The target was bacterial ribosome-binding factor A, a protein that assists maturation of the small ribosomal subunit. Its site spanned an early helix, neighbouring strands and the long, acidic C-terminal stretch, and the binder was an 84-residue miniprotein of three helices.

Target sequence: MTSRRTAKAAQAIRETVSSAILFGLKDPRVKNVTVLSVECSGDLRNAKVYVSVMGDAKTQSLTMHGLNSARGFLQSKVGDRLQTRYTPILKFVLDPSVKRSFETTQVLRELGDDTESVSPEEIEDEAND

Starting binder: DSEEVKEEIARDMRAMLRFLMRMHDAIKAGDPDGAEEQLAAFQEKRQQMRELYNENDLRLSRRLINIMRRMLQVEFELWQLLNQ

Predicted structure:
């Protein structure tokens, strides 16, 4: 129960926060950010969101301030998605440990297959329905 | 009009991936200036797509959001390689 429920919540939080950073968040300090992983507590009241930021230490600091300033907005989006009793409190953790590896070639091949199949029909009008 | 925009966004996603592939190739070839050029092109296309997306109140499926997230993860990995 807990590990499956926690894993599904973590995936949903990762998707929701990534989408909000990509498109919804207007804070100019929040750019060049990637969500790497999410760890939810077993009771789903807390979540650590591990992120990477492209840039020097000053850029990373400004970006983390922007993310923390946007916590309420991001938590609102997560709450709308999860429909759980409590919206998890998000803690953003800077994690520069993305591993360099020959795996980048493999990831690019997989992305090539996935991206080639993207069609306009998979893109919806938010207000259309 | 929104169908034309959706087609452009799909093309933008494909272009973004091609820029990442070219960036990777440039890094492997020992061509950091070429890699920086491809990184800049990726970032410009992403900004164009973001503006178009927001101007038209669109929503990407969960699958497309994950494709975008994985592209950004690759961008970061390639940027690290370039700056090492």
């Amino acid at each position: 129960m807990t590990s499956r429920r926690t894993a599904k919540a973590a995936q949903a939080i990762r998707e929701t926060v990534s989408s909000a950073i990509l498109f919804g968040l207007k804070d100019p300090r929040v750019k060049n950010v990637t969500v790497l992983s999410v760890e939810c507590s077993g009771d789903l009241r807390n979540a650590k969101v591990y992120v990477s930021v492209m840039g020097d230490a000053k850029t990373q600091s400004l970006t983390m301030h922007g993310l923390n300033s946007a916590r309420g907005f991001l938590q609102s989006k997560v709450g709308d998605r999860l429909q759980t009793r409590y919206t998890p409190i998000l803690k953003f953790v800077l994690d520069p440990s993305v591993k360099r590896s020959f795996e980048t070639t493999q990831v690019l091949r997989e992305l090539g297959d996935d991206t080639e199949s993207v069609s306009p029909e998979e893109i919806e009008d938010e207000a259309n329905d | 009009d929104s169908e034309e925009v959706k087609e452009e966004i799909a093309r933008d996603m494909r272009a973004m991936l091609r820029f990442l592939m070219r960036m990777h190739d440039a890094i492997k070839a020992g061509d950091p200036d070429g890699a920086e050029e491809q990184l800049a092109a990726f970032q410009e296309k992403r900004q164009q797509m973001r503006e178009l997306y927001n101007e038209n109140d669109l929503r990407l499926s969960r699958r497309l959001i994950n494709i975008m997230r994985r592209m950004l993860q690759v961008e970061f990995e390639l940027w690290q390689l370039l700056n090492q």

All structures and binding effects described here were predicted by computation, and none was measured. Each step was made on the best design so far and compared with it. Mutated positions always belong to the binder.

## Step 1: Arg62→Tyr

Arg62, early in the binder's third helix, lay close to the like-charged Arg81 of the target. For the Arg62→Tyr variant, predicted binding improved, and the mutation was kept. The tyrosine packed against the target's Glu15 and Arg81. Replacing a repelling charge with a neutral ring, able to lie along both side chains, probably explained the gain.

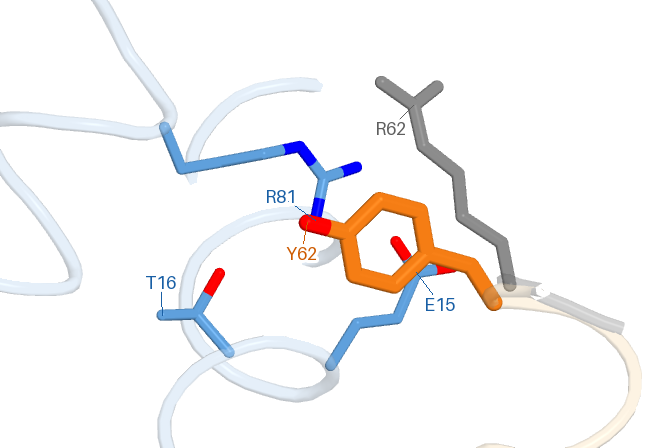
Arg62→Tyr near the target's Glu15 and Arg81, with the old side chain gray, the new one orange and target residues blue. Here and below, any dashes link polar atoms that lie close in one sampled model; the text goes by what most predictions agree on, which may be fewer bonds.

## Step 2: Gln73→Asp

Gln73, midway along the third helix, rested on the target's Leu36. The Gln73→Asp variant showed poorer modelled binding and was dropped. Aspartate hydrogen-bonded to the target's Thr34 but left Leu36, and binder Arg69 lost two bonds to that strand. The shorter, charged side chain probably covered the leucine less well.

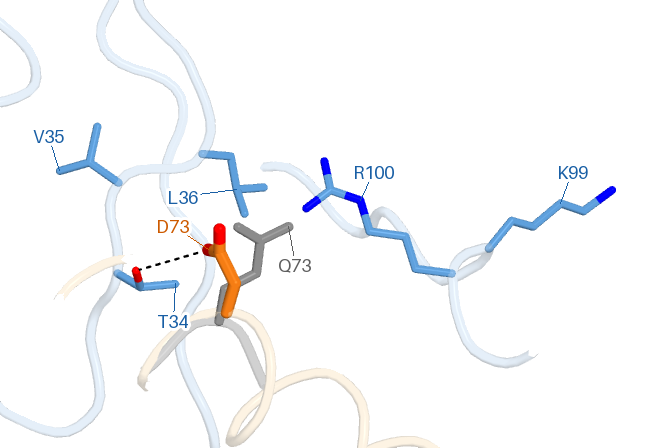
Gln73→Asp beside the target's Thr34, Val35 and Leu36.

## Step 3: Arg46→Met/Ser61→Tyr

Arg46, in the second helix, grazed the target's Ile21, Leu22 and Asn32, while Ser61, in the following loop, grazed its Glu122. After both mutations, the binder was predicted to bind far more loosely, and the pair was discarded. The variant could not be placed reliably on the target, so no contacts explained the loss or assigned it to either mutation.

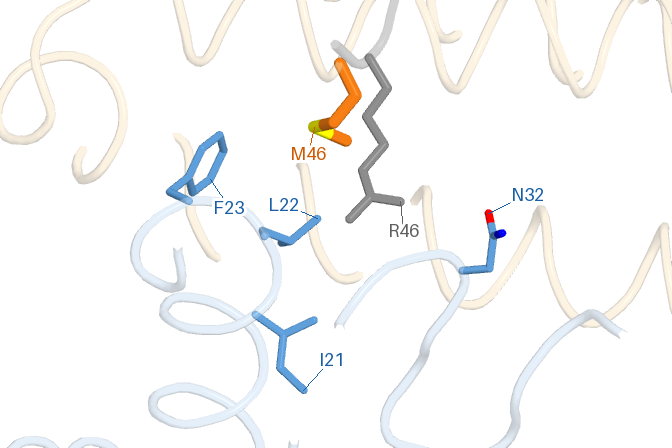
Arg46→Met, with the variant laid onto the earlier design's pose, near the target's Ile21, Leu22 and Asn32.

## Step 4: Phe76→Asp

Phe76, in the third helix, covered the target's Ser52, Val53 and Met54. With aspartate there, computed binding deteriorated, and phenylalanine stayed. Asp76 hydrogen-bonded to Ser52 and still met Met54, but no longer reached Val53. One polar bond apparently did not repay the loss of nonpolar cover and the cost of partly burying a charge.

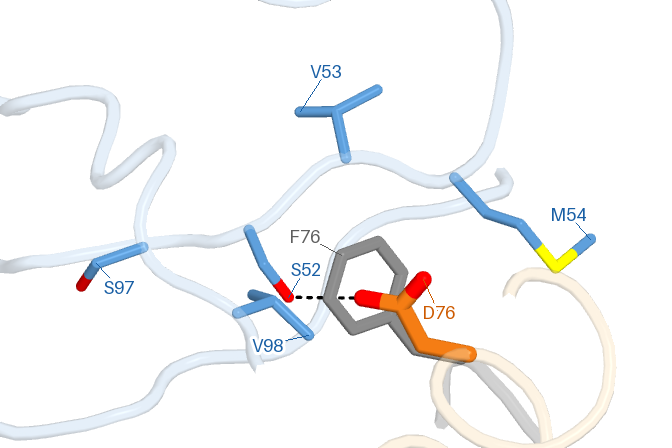
Phe76→Asp against the target's Ser52, Val53 and Met54.

## Step 5: Glu3→Arg

Glu3, near the binder's N-terminus, had no lasting contact with the target. The Glu3→Arg variant showed essentially unchanged binding in the prediction and was not kept. Arginine found no steady partner either, which suggested that a positive charge merely near the acidic tail added little.

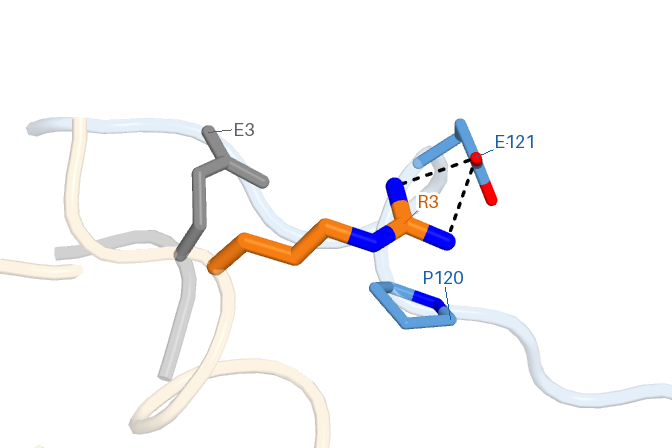
Glu3→Arg with the target's Pro120 and Glu121.

## Step 6: Arg50→Trp/Leu72→His

Arg50, in the second helix, hydrogen-bonded to the backbone of the target's Leu22 and Leu25 and lay against Phe23. Leu72, in the third, touched the target's Leu22 and Thr34. After these mutations, the binder was expected to bind much more loosely, and both were rejected. Tryptophan packed on Leu22 and Phe23 without the backbone bonds, and histidine kept only Leu22. Either the missing bonds or a polar ring on a nonpolar patch could have been responsible.

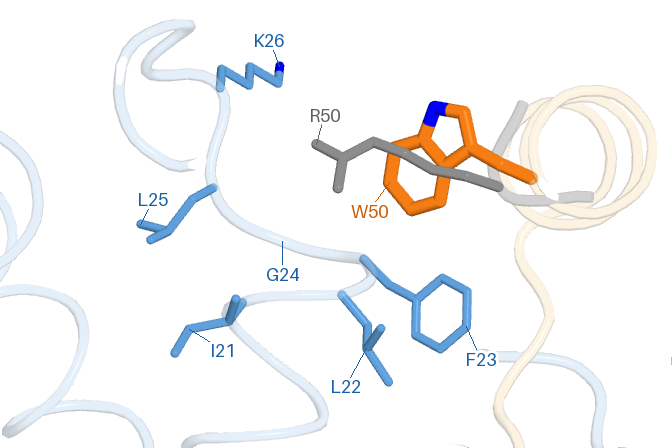
Arg50→Trp beside the target's Leu22, Phe23 and Leu25.

## Step 7: Ser61→Pro

Ser61, just before the third helix, made only glancing contact with the target's Glu122. For the Ser61→Pro variant, predicted binding persisted about unchanged, and serine was retained. Proline packed on Glu122, so the loop seemed to accept a small, rigid residue without profiting from it.

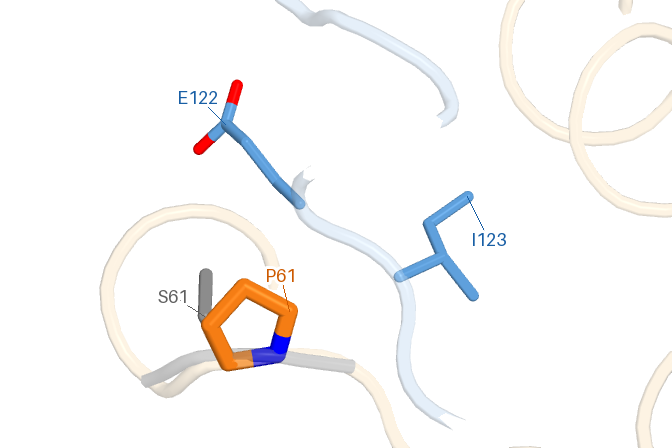
Ser61→Pro next to the target's Glu122 and Ile123.

## Step 8: Lys6→Ala/Gln80→His

Lys6, in the first helix, packed on the target's Pro120, Ile123 and Glu124, bonded to the Ile123 backbone and formed a salt bridge with Asp125. Gln80, late in the third helix, bonded to the backbone of the target's Ser97 and touched Val98. The double variant showed better modelled binding and became the best design so far.

Alanine kept Pro120 and Ile123, histidine kept Val98, and binder Ser61 gained hydrogen bonds to the target's Glu122. The tail may have settled differently, but neither mutation could be credited alone. The lysine's salt bridge was dispensable in this combination.

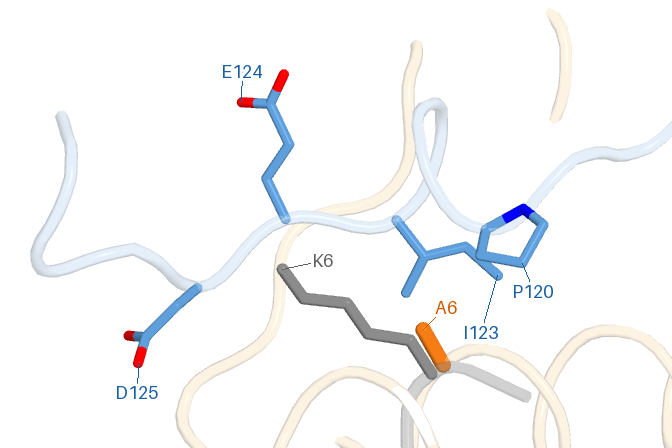
Lys6→Ala near the target's Pro120, Ile123, Glu124 and Asp125.

## Step 9: Ala10→Val

Ala10, in the first helix, only brushed the target's Val118 and Ile123. After Ala10→Val, the binder was predicted to bind about as before, and alanine stayed. Valine packed on the target's Val118 and Pro120, but binder Ser61 lost its side-chain bond to Glu122. Gains and losses along the tail may have cancelled.

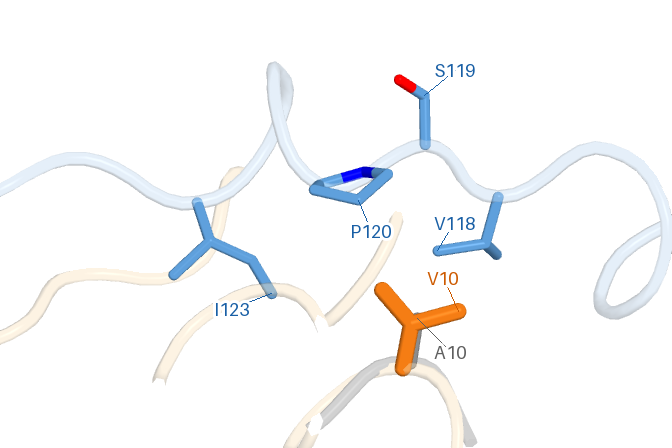
Ala10→Val among the target's Val118, Pro120 and Ile123.

## Step 10: Glu77→Ile

Glu77, in the third helix, lay against the target's Val98 and Phe102. For the Glu77→Ile variant, computed binding deteriorated, and the mutation was dropped. Isoleucine kept only Val98, while binder Arg50 and Asn54 lost contacts with the target's Phe23. A side chain branched close to the backbone may have lacked the reach or flexibility this position needed.

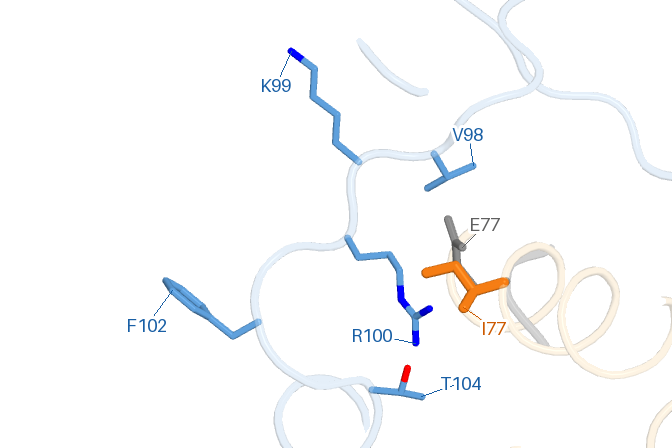
Glu77→Ile near the target's Val98, Phe102 and Thr104.

## Step 11: Leu58→Lys/Arg69→Leu/Glu77→Thr

Leu58, in the loop, skimmed target residues 123 to 126, and Glu77 touched the target's Val98 and Phe102. Arg69, in the third helix, sat near the target's like-charged Arg14 but hydrogen-bonded to Thr34, Val35 and Leu36. The triple variant showed poorer predicted binding and was set aside.

Lysine gained a salt bridge with the target's Asp125, leucine packed on its Arg14 and Ser18 without the strand bonds, and threonine made little contact. The losses at 69 and 77 plausibly outweighed the new ion pair.

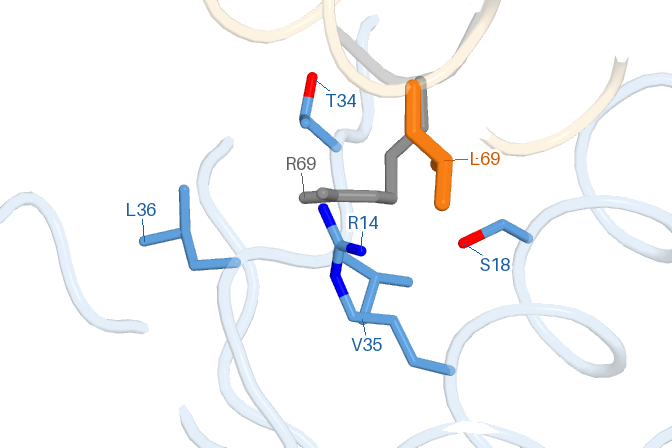
Arg69→Leu near the target's Arg14, Ser18 and Thr34 to Leu36.

## Step 12: Gln73→Phe

Gln73 now touched the target's Leu36 and Phe102. After Gln73→Phe, the binder was expected to bind more loosely, so glutamine remained. The ring packed on the target's Thr34 and Leu36 but not Phe102, and binder Glu77 lost the target's Val98. Since aspartate had also fared worse, the position seemed to suit a flexible, neutral side chain of medium length.

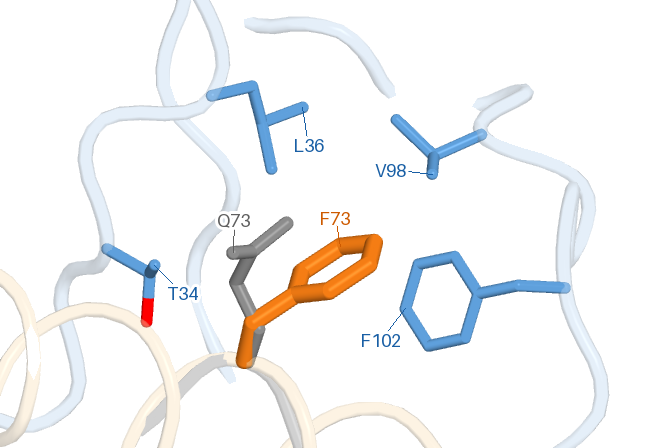
Gln73→Phe among the target's Thr34, Leu36 and Phe102.

## Step 13: Gln43→His/Arg69→Glu/Trp79→Val

Gln43, in the second helix, lightly touched the target's Asn32 and Met54. Arg69 bonded to the target strand from Thr34 to Leu36, and Trp79, in the third helix, covered the target's Met54 and Gly55. For this variant, modelled binding deteriorated, and nothing was carried forward.

Histidine and valine made no steady contacts. Glutamate removed the charge conflict with the target's Arg14 and bonded to Ser18, but gave up the strand bonds. That loss, the missing tryptophan ring, or both probably mattered.

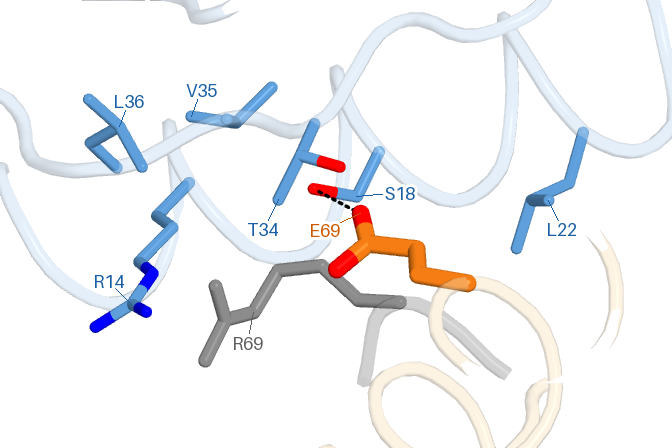
Arg69→Glu near the target's Arg14, Ser18, Leu22 and Thr34.

## Step 14: Tyr53→Val/Arg59→Pro

Tyr53, in the second helix, packed on the target's Phe23. Arg59, in the loop, shared a backbone hydrogen bond with the target's Glu124 and touched Glu126. The variant showed nearly unchanged computed binding and was not adopted. Valine still met Phe23, while proline, which has no backbone NH, lost the bond. New contacts from binder Glu3 and Ala6 to Glu124 may have compensated.

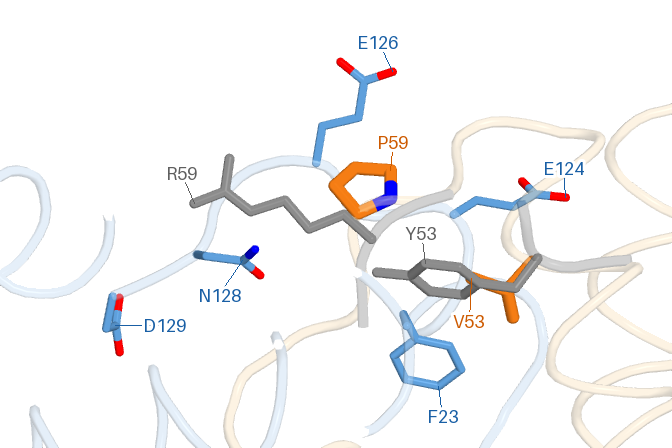
Arg59→Pro and Tyr53→Val with the target's Phe23, Glu124 and Glu126.

## Step 15: Arg59→Lys/Tyr62→Ile/Ile65→Thr

Arg59 met the target's Glu124 and Glu126, and Tyr62 packed on its Glu15 and Arg81, hydrogen-bonding to the latter. Ile65, in the third helix, nestled among the target's Ser18, Ser19, Leu22 and Phe23. After the three mutations, the binder was predicted to bind far more loosely, and all were discarded. Lysine preserved the arginine's contacts, but Ile62 scarcely reached its partners and Thr65 kept only Ser19. Lost packing in the third helix was the likelier cause.

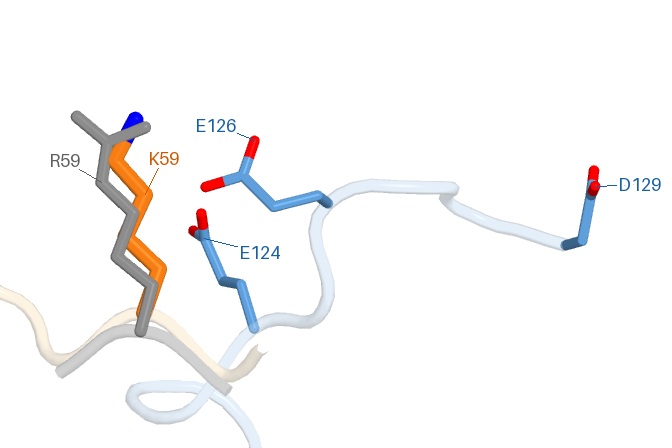
Arg59→Lys beside the target's Glu124, Glu126 and Asp129.

## Step 16: Tyr53→Arg/Leu72→Trp/Phe76→Gln

Tyr53 touched the target's Phe23, Leu72 its Leu22 and Thr34, and Phe76 its residues 52 to 54. For this variant, expected binding deteriorated sharply, and it was rejected. Arginine added a salt bridge with the target's Glu126, tryptophan kept the leucine's partners, and glutamine bonded to the target's Asn32, Thr34 and Ser52 but left Val53. Crowding at 72 or lost nonpolar cover at 76 may have outweighed the added polar bonds.

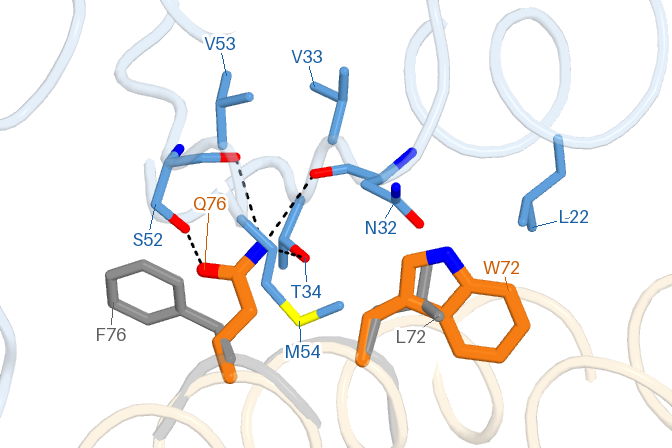
Phe76→Gln and Leu72→Trp near the target's Leu22, Thr34, Ser52 and Met54.

## Step 17: Arg63→Lys

Arg63, early in the third helix, hydrogen-bonded to the backbone of the target's Asp114 and Ser117 and formed a salt bridge with Glu122. The Arg63→Lys variant showed poorer predicted binding, and arginine stayed. Lysine kept the salt bridge but neither backbone bond. Charge alone seemed insufficient, since arginine's broad guanidinium group can engage several acceptors at once.

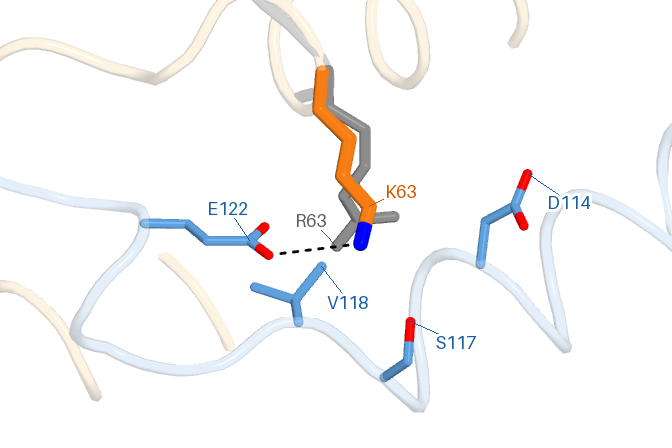
Arg63→Lys with the target's Asp114, Ser117 and Glu122.

## Step 18: Ile65→Thr

Ile65, which contacted the target's Ser18, Ser19, Leu22 and Phe23, was now mutated alone. After Ile65→Thr, the binder was computed to bind much more loosely, and isoleucine was retained. Threonine kept the two serines but lost Leu22 and Phe23. Shrinking the side chain and adding a hydroxyl probably spoiled a central hydrophobic contact, which could by itself have accounted for step 15.

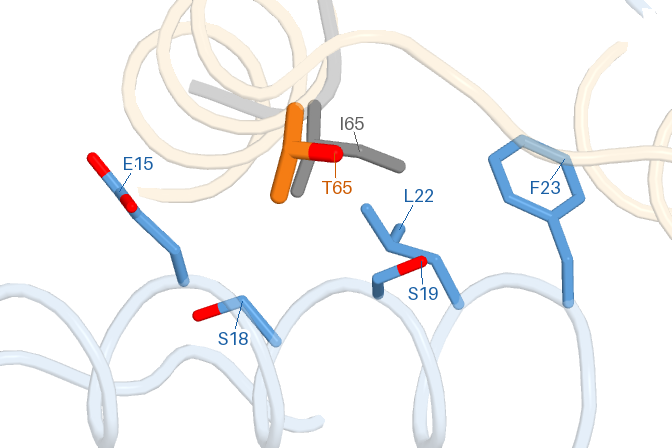
Ile65→Thr against the target's Ser18, Ser19, Leu22 and Phe23.

## Step 19: Ile9→Leu/Phe76→Ile/Glu77→Met

Ile9, in the first helix, touched the target's Ile123. Phe76 covered its residues 52 to 54, and Glu77 met its Val98 and Phe102. For this variant, predicted binding improved, and all three mutations were kept.

Leucine stayed on Ile123. Ile76 retained the phenylalanine's partners and added the target's Val33 and Thr34, while methionine moved onto its Thr104. Broader nonpolar packing at 76 and a long, unbranched side chain at 77 were plausible contributors, although no mutation was tested alone.

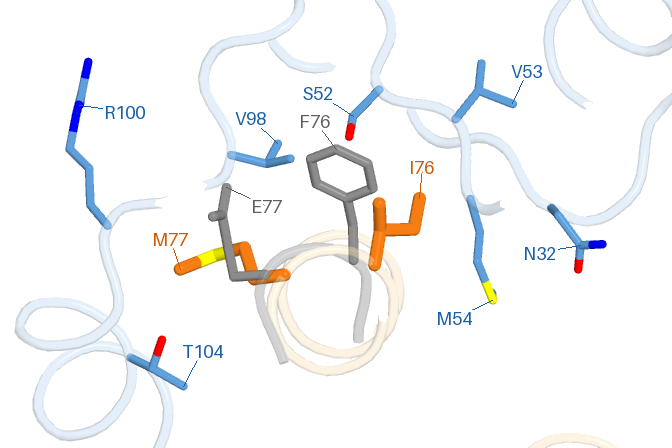
Phe76→Ile and Glu77→Met near the target's Ser52, Val53, Met54 and Thr104.

## The resulting design

The best design overall carried Lys6→Ala/Ile9→Leu/Arg62→Tyr/Phe76→Ile/Glu77→Met/Gln80→His. Its predicted binding was far better than that of the starting binder, and its interface was modelled with confidence.

Final binder: DSEEVAEELARDMRAMLRFLMRMHDAIKAGDPDGAEEQLAAFQEKRQQMRELYNENDLRLSYRLINIMRRMLQVEIMLWHLLNQ

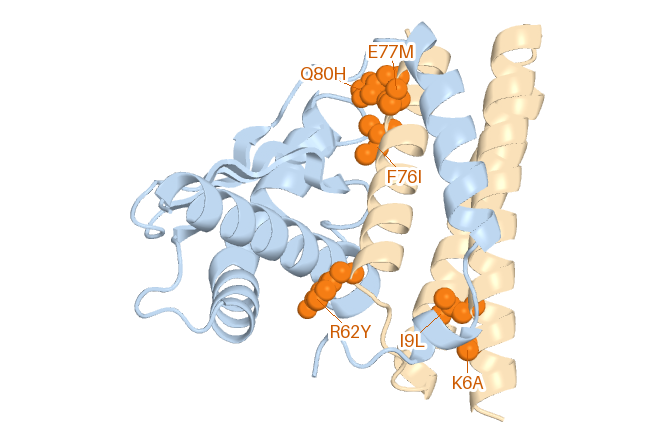
The whole final complex, with the target pale blue, the binder pale orange and side chains that differ from the start as orange spheres.

## What the target wanted

The predictions favored an interface carried mainly by the binder's third helix. Position 65 needed hydrophobic bulk, as in isoleucine, against the target's Leu22 and Phe23. Position 76 suited a nonpolar side chain over the target's residues 52 to 54, and position 62 a neutral aromatic beside its Arg81. Arg63 did better than lysine on the acidic tail, and Gln73 better than aspartate or phenylalanine.

Combined mutations gave weaker support for keeping Arg50 and Arg69, which bonded to the target's backbone, and for nonpolar Leu72, Met77 and Trp79. Positions 3, 10 and 61 tolerated the single mutations tried.

The choices to avoid were polar residues at 65 and 76, a positive charge at 62, and side chains branched near the backbone at 77. A new hydrogen bond or salt bridge did not secure better predicted binding when nonpolar packing was given up for it.